The target is a bacterial thioesterase domain-containing protein, possibly a single domain of it.

Target sequence: MNKSQLLKLTAENELMRFLGIEILEAGAERVVLTMEVTPKVHQYAGIMNGGVSLYLCETAASVGVVANADLGRVTPVGIEINANHLRAVSKGRLTVVATPLYPGRTLNVWQIEITNEKGKLICTSRCTVLLQNRPAYPMYSRDE

Starting nanobody, numbered sequentially along the chain: EVQLVESGGGLVQAGGSLRLSCVASGIKVRFTVMAWYRQPPGNERDWVATITSKSTSYADSVKGRFTVSRDNAKNTLYLQMNSLEPEDTATYYCWDQIRKIWGQGTLVTVSS

Predicted starting complex, target first:
């Protein structure tokens, strides 16, 4: 099943492992990630670097698209992401929730929210993924 | 439909212990981010503890005294409260952080 391949690819990604990003849910209608904020992600002023939020958001959107896509027919490619950083965070565990805004055949648009341990919104984002009409690369598209 | 039902509240003497339960239906507690909040009389709802598949976290005011846990087979979230103080008096709520769903609350009263 393609979900087990997705989980395996995510688990083998060195940046995901280094940051300690975990997938709690990976489905067609919702993706949930979690990550502990540690000094690895801090910028020089001691709060989390905004780029880490974008990495989380793009990863969540990409997982959601792959959960919906036939990787034997299409290759998902992220083409645009935007984000608003609404609250600083320096410690604690984050929750990342991505949901589809437009689950189109060629373009997928996903909405992502990151919240802190107290449920407060720290980042809101929108990510556009293009479904290219060709199979995903063989190394990362093995069917089981 | 998702429902969260808290129980186990009541009157307890300072220094005592109490265990709260939150039974979930319509979701699996193992696949979501669950939290406990409390609302002291006349005050705002305050965060108490959060549990994920990999970690727990606590408000400073309850660290070392409260333990959040879950039983995946019973689909139930727990809050073990030890060394209770009068300041812990509140209505305690179970929260699904992902779906933004509250339970109805259970009242804990800590007397001197």
């Amino acid at each position: 099943m393609n979900k087990s391949q997705l989980l395996k690819l995510t688990a083998e990604n060195e940046l995901m492992r280094f940051l300690g990003i975990e997938i709690l849910e990976a489905g067609a209608e919702r993706v949930v990630l979690t990550m502990e904020v540690t000094p690895k992600v801090h910028q020089y002023a001691g709060i989390m670097n905004g780029g880490v939020s974008l990495y989380l958001c793009e990863t969540a959107a990409s997982v959601g698209v792959v959960a919906n896509a036939d990787l034997g027919r299409v290759t998902p490619v992220g083409i645009e992401i935007n984000a608003n950083h609404l609250r600083a965070v320096s410690k604690g565990r984050l929750t990342v929730v991505a949901t589809p805004l437009y689950p189109g055949r060629t373009l997928n648009v996903w909405q992502i929210e990151i919240t802190n341990e107290k449920g407060k919104l720290i980042c809101t984002s929108r990510c556009t993924v293009l479904l290219q009409n060709r199979p995903a690369y063989p190394m990362y598209s093995r069917d089981e | 439909e998702v429902q969260l039902v808290e129980s186990g509240g009541g009157l307890v003497q300072a220094g005592g212990s109490l265990r709260l339960s939150c039974v979930a239906s319509g979701i699996k507690v193992r696949f979501t981010v669950m939290a406990w909040y409390r609302q002291p009389p006349g005050n705002e709802r305050d965060w108490v503890a959060t549990i994920t598949s990999k970690s727990t976290s606590y408000a400073d005011s309850v660290k070392g005294r409260f333990t959040v846990s879950r039983d995946n087979a019973k689909n139930t979230l727990y809050l073990q409260m030890n060394s209770l103080e009068p300041e812990d008096t509140a209505t305690y709520y179970c929260w699904d952080q992902i779906r933004k769903i509250w339970g109805q609350g259970t009242l804990v009263t800590v007397s001197s």

All structures and binding effects here are computed predictions, and none has been measured.

## Round 1: positions 33, 57 and 99

Would the nanobody bind more weakly or more strongly with leucine in place of Val33, glutamate in place of Ser57 and lysine in place of Arg99? Far more weakly, the prediction says, so the starting design remains the template, the best design so far.

In the template, Val33 grazes the target's Leu24 and Thr95, Ser57 hydrogen-bonds to its Glu117, and Arg99 forms a salt bridge with its Glu25. The variant has no reliable placement. Glutamate may repel Glu117, though the three effects cannot be separated.

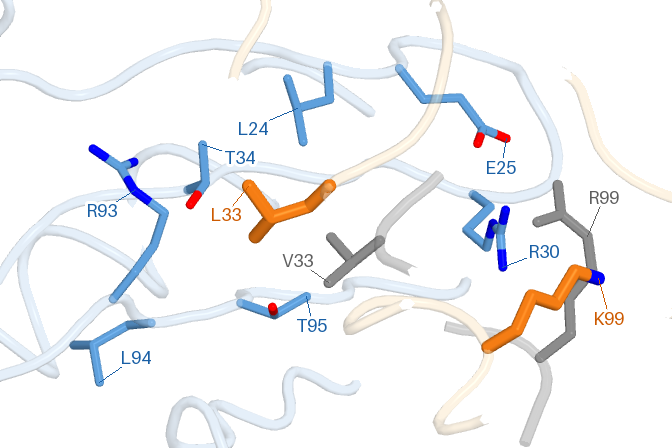
Leu33 and Lys99 are shown with target residues including Leu24, Glu25 and Thr95, with old side chains gray, new ones orange and the target blue. Dashes in these pictures mark polar contacts in a single prediction; the text follows the consensus of the predictions, so the two can differ.

## Round 2: positions 33 and 55

Does the binder gain or lose affinity with histidine in place of Val33 and valine in place of Ser55? It is predicted to lose a great deal, and both mutations are dropped.

Ser55 in CDR2 hydrogen-bonds to the target's Arg93, which a valine side chain cannot do, and histidine brings a polar ring near the target's Leu24. Either could explain why the complex becomes uncertain.

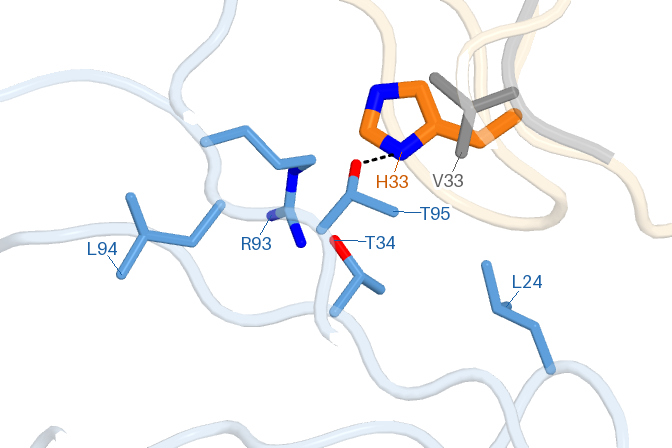
Histidine replaces Val33 near the target's Leu24, Arg93 and Thr95.

## Round 3: positions 99 and 100

Imagine the template with tyrosine in place of Arg99 and phenylalanine in place of Lys100. How would its affinity compare? It is computed to be much lower, so the template stays.

These CDR3 residues form salt bridges with the target's Glu25 and Glu113, respectively. Uncharged rings can supply neither, a plausible reason the variant finds no convincing fit.

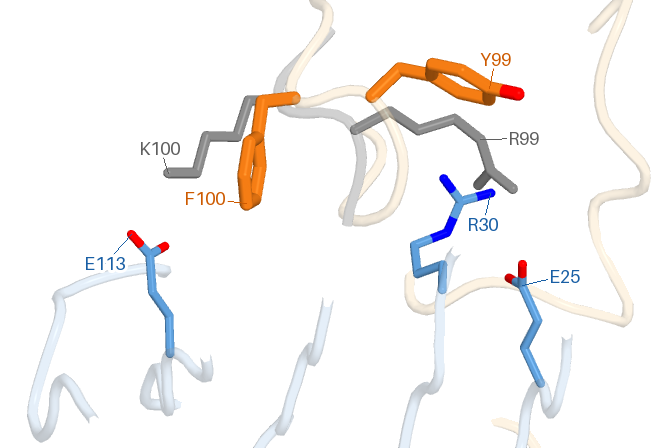
Tyr99 and Phe100, laid onto the earlier pose, are shown with the target's Glu25, Arg30 and Glu113.

## Round 4: positions 52 and 99

Is binding impaired by glutamine in place of Thr52 and tyrosine in place of Arg99? Yes, severely in the model, and neither is kept.

Lys100 is retained this time, yet the binder still cannot be placed with confidence. Tyrosine gives up the bridge to the target's Glu25, while the longer glutamine may disturb the spot where Thr52 rests against the target's Arg93.

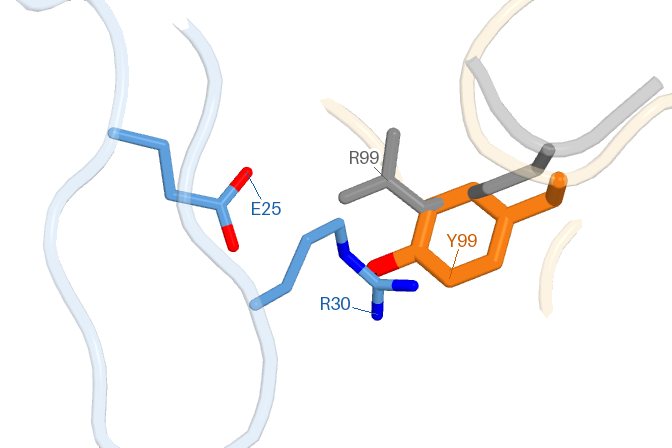
Tyrosine replaces Arg99 beside the target's Glu25 and Arg30.

## Round 5: positions 99 and 100

Would glutamine in place of Arg99 and asparagine in place of Lys100 weaken or strengthen binding? They are expected to weaken it greatly, leaving the template unchanged.

No dependable pose emerges. Amides can donate hydrogen bonds but carry no charge, so polarity alone seems a poor substitute for the salt bridges to the target's Glu25 and Glu113.

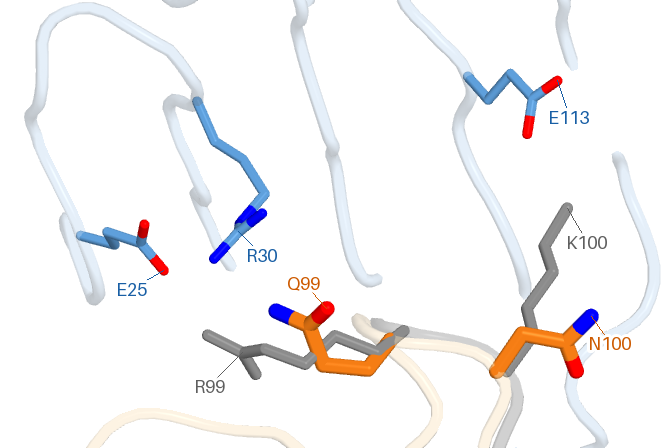
Gln99 and Asn100, laid onto the earlier pose, appear with the target's Glu25, Arg30 and Glu113.

## Round 6: positions 52 and 54

Is affinity gained or lost with asparagine in place of Thr52 and histidine in place of Lys54? Predicted affinity rises, and this variant becomes the template.

Lys54 only lies against the target's Glu22, without a salt bridge. His54 hydrogen-bonds to Glu22 and packs against both it and the target's Arg93. Asn52 touches Arg93 more lightly than threonine does, so the histidine is the likelier contributor, though it is not tested alone.

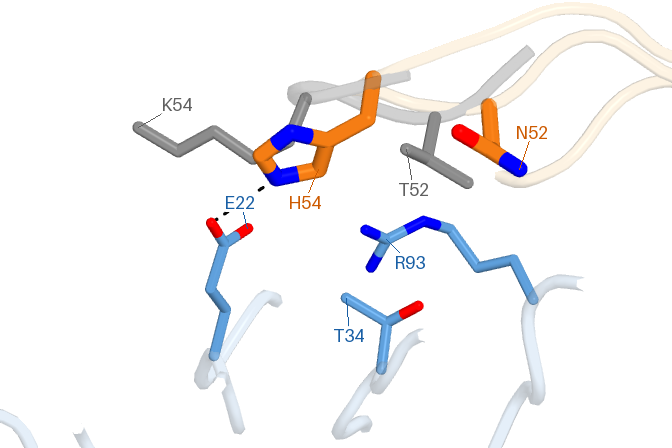
His54 and Asn52 are shown with the target's Glu22, Thr34 and Arg93.

## Round 7: position 55

Suppose the only change is asparagine in place of Ser55. How would affinity compare? It is modelled as far lower, so serine stays.

Ser55 has no consistent target contact in this template, yet the variant lacks a credible binding position. The contacts do not explain this.

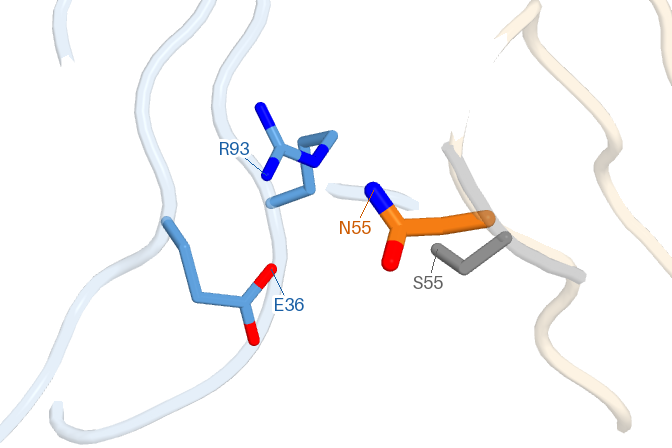
Asn55, laid onto the earlier pose, is shown with the target's Glu36 and Arg93.

## Round 8: positions 98 and 99

Does binding suffer with serine in place of Ile98 and lysine in place of Arg99? Yes, heavily by prediction, and the pair is discarded.

Ile98 makes a hydrophobic contact with the target's Val32 that small, polar serine is unlikely to match. Lysine keeps the charge facing the target's Glu25 but has less reach than arginine. With the pose unresolved, either could be responsible.

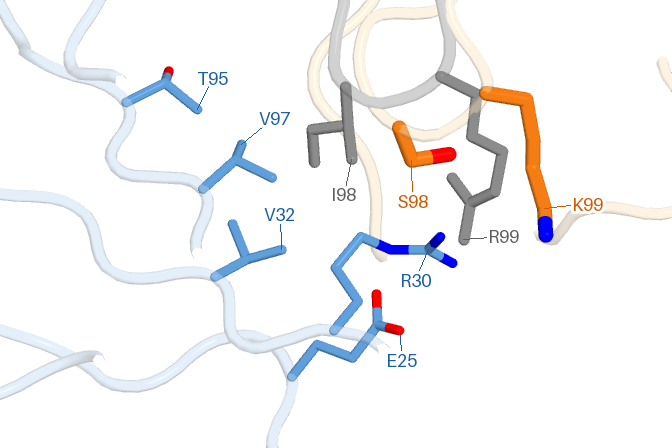
Ser98 and Lys99, laid onto the earlier pose, appear with target residues including Glu25, Val32 and Val97.

## Round 9: positions 55 and 97

Would binding be weaker or stronger with glutamate in place of Ser55 and tyrosine in place of Gln97? Much weaker, according to the model, so the template stands.

The binder's Gln97 hydrogen-bonds to the target's Thr115 and Asn116 backbone, and sits against its Gly119. A bulky ring probably cannot reproduce that arrangement, and no trustworthy complex results. Position 55 has already proved sensitive, however, so glutamate may also matter.

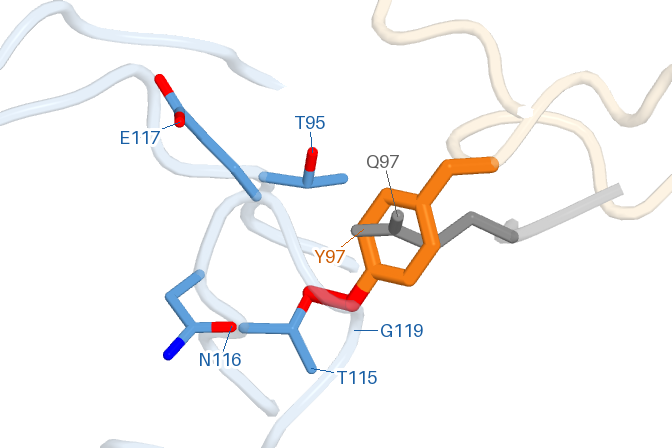
Tyrosine replaces Gln97 near the target's Thr115, Asn116 and Gly119.

## Round 10: positions 33 and 57

Does the binder gain or lose affinity with isoleucine in place of Val33 and leucine in place of Ser57? The computed loss is large, and neither carries forward.

Val33 only brushes the target's Thr95, whereas Ser57 donates a hydrogen bond to its Glu117. Leucine would leave that carboxylate facing hydrocarbon, which may be why the binder has no settled placement.

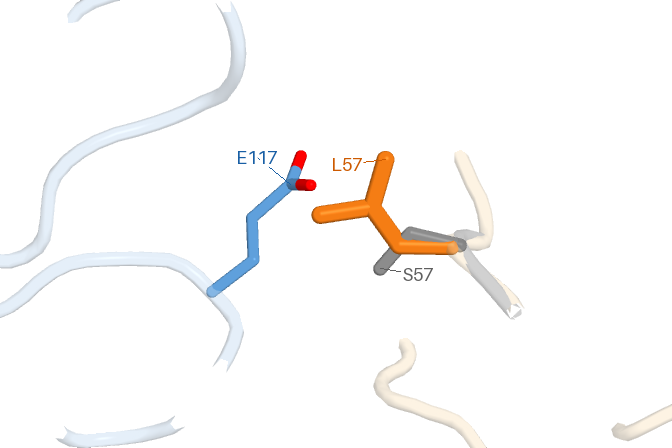
Leu57, laid onto the earlier pose, is shown with the target's Glu117.

## Round 11: positions 33, 50 and 99

Picture the template with leucine in place of Val33, asparagine in place of Thr50 and tryptophan in place of Arg99. Where would its affinity fall? Far below the template's, the model predicts, so all three are dropped.

The variant's position on the target is uncertain. It alters Thr50, which hydrogen-bonds to the backbone of the target's Glu117, removes the charge that pairs with Glu25, and adds bulk near Thr95. Any of these could contribute.

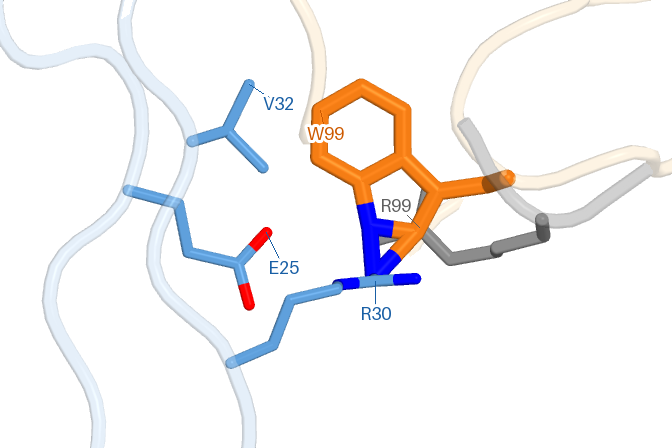
Tryptophan replaces Arg99 beside the target's Glu25, Arg30 and Val32.

## Round 12: position 29

Is binding impaired by phenylalanine in place of Val29? Not at all: it is predicted to improve, and Phe29 joins the template.

Neither side chain contacts the target consistently, but the binder's Val33 now packs against the target's Thr95. The effect is presumably indirect, perhaps through the shape of CDR1.

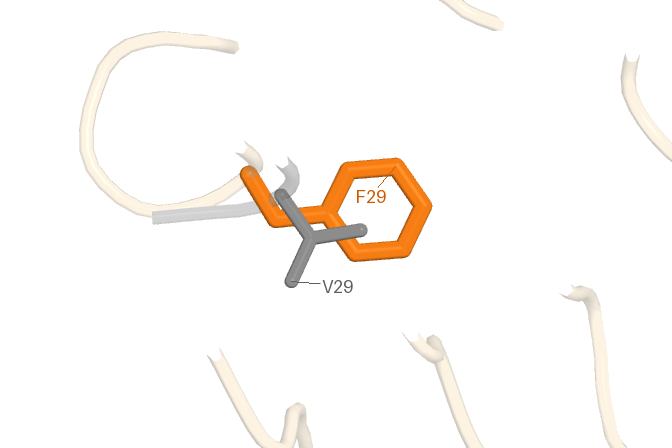
Phenylalanine replaces Val29, with no target residue close enough to draw.

## Round 13: positions 52 and 54

Would aspartate in place of Asn52 and lysine in place of His54 make binding weaker or stronger? Weaker, in the prediction, so Asn52 and His54 remain.

In the template both lie against the target's Arg93, and His54 hydrogen-bonds to its Glu22. Asp52 meets the target's Leu24 instead, and Lys54 touches Glu22 without that bond.

The binder appears to shift. Its Thr32 gains contacts with the target's Leu24, Glu25 and Val32, while its Val33, Gln97 and Ile98 lose their packing against the target's Thr95, Gly119 and Val97, respectively. The new contacts apparently do not cover the losses.

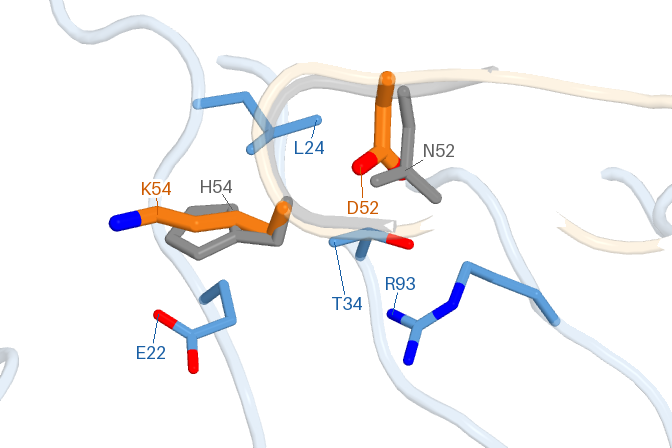
Lys54 and Asp52 appear with the target's Glu22, Leu24 and Arg93, with the old binder laid onto the new pose.

## Round 14: positions 53 and 55

Is affinity gained or lost with proline in place of Ser53 and asparagine in place of Ser55? The model shows a gain, and both enter the template.

Ser53 only skims the target, whereas Pro53 sets its nonpolar ring against the target's Leu24 and may stiffen CDR2. Asn55 lightly touches the target's Arg93 and Glu117, and the binder's Val33 loses its packing with Thr95. Asn55 alone fared badly in round 7, so its effect seems to depend on the surrounding sequence.

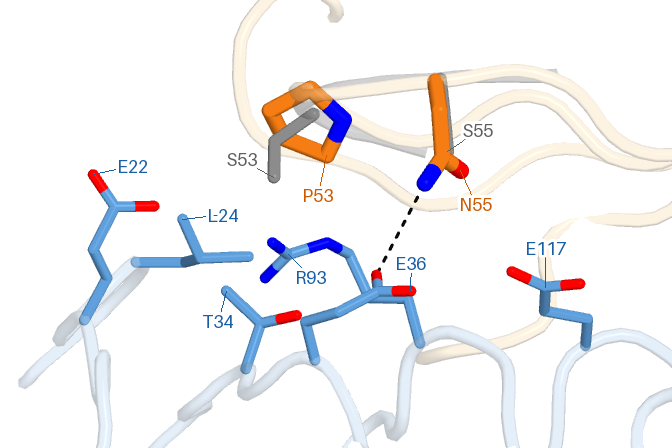
Pro53 and Asn55 are shown with target residues including Leu24, Arg93 and Glu117.

## Round 15: positions 28, 32 and 57

Imagine aspartate in place of the binder's Lys28, serine in place of its Thr32 and threonine in place of its Ser57. How would affinity compare? It is predicted to be higher, and all three are kept.

Positions 28 and 32 make no lasting target contact before or after. Threonine retains a hydroxyl, preserving the hydrogen bond and packing with the target's Glu117. The binder's Phe31 newly rests on the target's Leu24, which may account for the gain, though no single mutation can be credited.

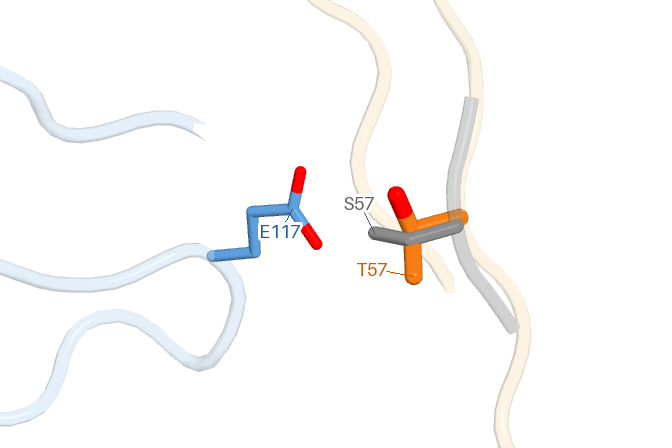
Threonine replaces Ser57 beside the target's Glu117.

## Round 16: position 55

Is binding impaired by valine in place of Asn55? Yes, the modelled binding is weaker, so asparagine stays.

Both side chains only graze the target's Glu117, and the binder's Thr50 even gains packing against it. The contacts offer no clear explanation.

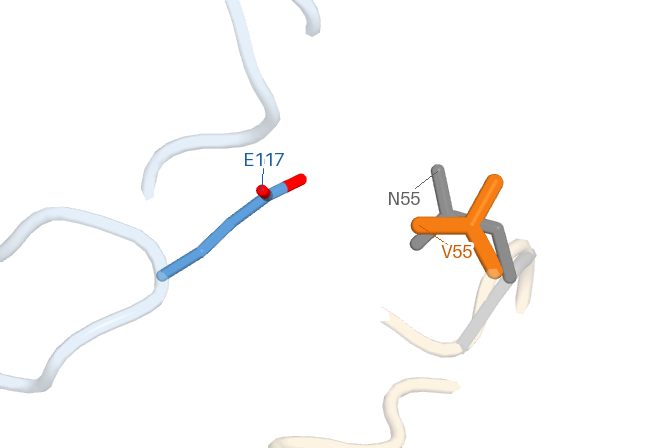
Valine replaces Asn55 near the target's Glu117.

## Round 17: position 98

Would tyrosine in place of Ile98 make binding weaker or stronger? Far weaker by prediction, and isoleucine is retained.

Ile98 nestles against the target's Val32 and Val97, while the variant cannot be positioned reliably. With the serine result in round 8, this suggests that the patch suits a medium-sized aliphatic side chain.

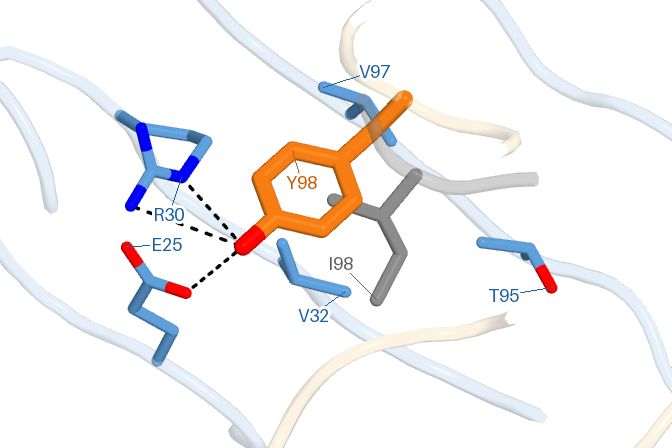
Tyrosine replaces Ile98 near target residues including Val32, Thr95 and Val97.

## The final design

The best design overall comes from round 15, with a confidently modelled interface and far better predicted binding than the start. It carries Asp28, Phe29, Ser32, Asn52, Pro53, His54, Asn55 and Thr57.

Final sequence: EVQLVESGGGLVQAGGSLRLSCVASGIDFRFSVMAWYRQPPGNERDWVATINPHNTTYADSVKGRFTVSRDNAKNTLYLQMNSLEPEDTATYYCWDQIRKIWGQGTLVTVSS

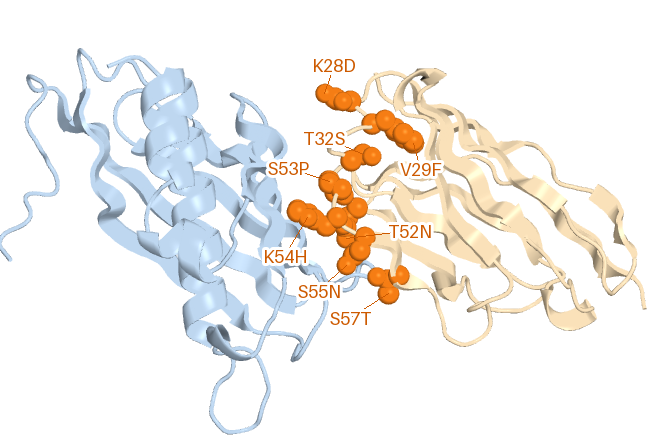
The final complex is shown with the target pale blue, the binder pale orange and the side chains that differ from the start as orange spheres.

## What the predictions favor

Against the target's strands, the predictions favor the original CDR3. The binder's Gln97 supplies hydrogen bonds to Thr115 and Asn116, its Ile98 covers Val32 and Val97, and its Arg99 and Lys100 pair with Glu25 and Glu113. Arg99 is favored despite the target's nearby, like-charged Arg30, although it is never changed alone.

At the target's Glu117 and Lys118 loop, the favored design keeps small hydroxyl side chains at binder positions 50 and 57, with framework Tyr37 bonding to the Lys118 backbone and Trp47 packing alongside. Its Asn52 and His54 lie against the target's Arg93, with His54 also bonding to Glu22, and its nonpolar Phe31 and Pro53 meet the target's Leu24. Phe29 appears to help indirectly, and the preference at position 55 depends on context.

The predictions argue most directly against tyrosine at binder position 98 and, in the final setting, valine at 55. From combined mutations, they also discourage neutralizing 99 and 100, enlarging 33 or 97, and putting an acidic or hydrophobic side chain at 57.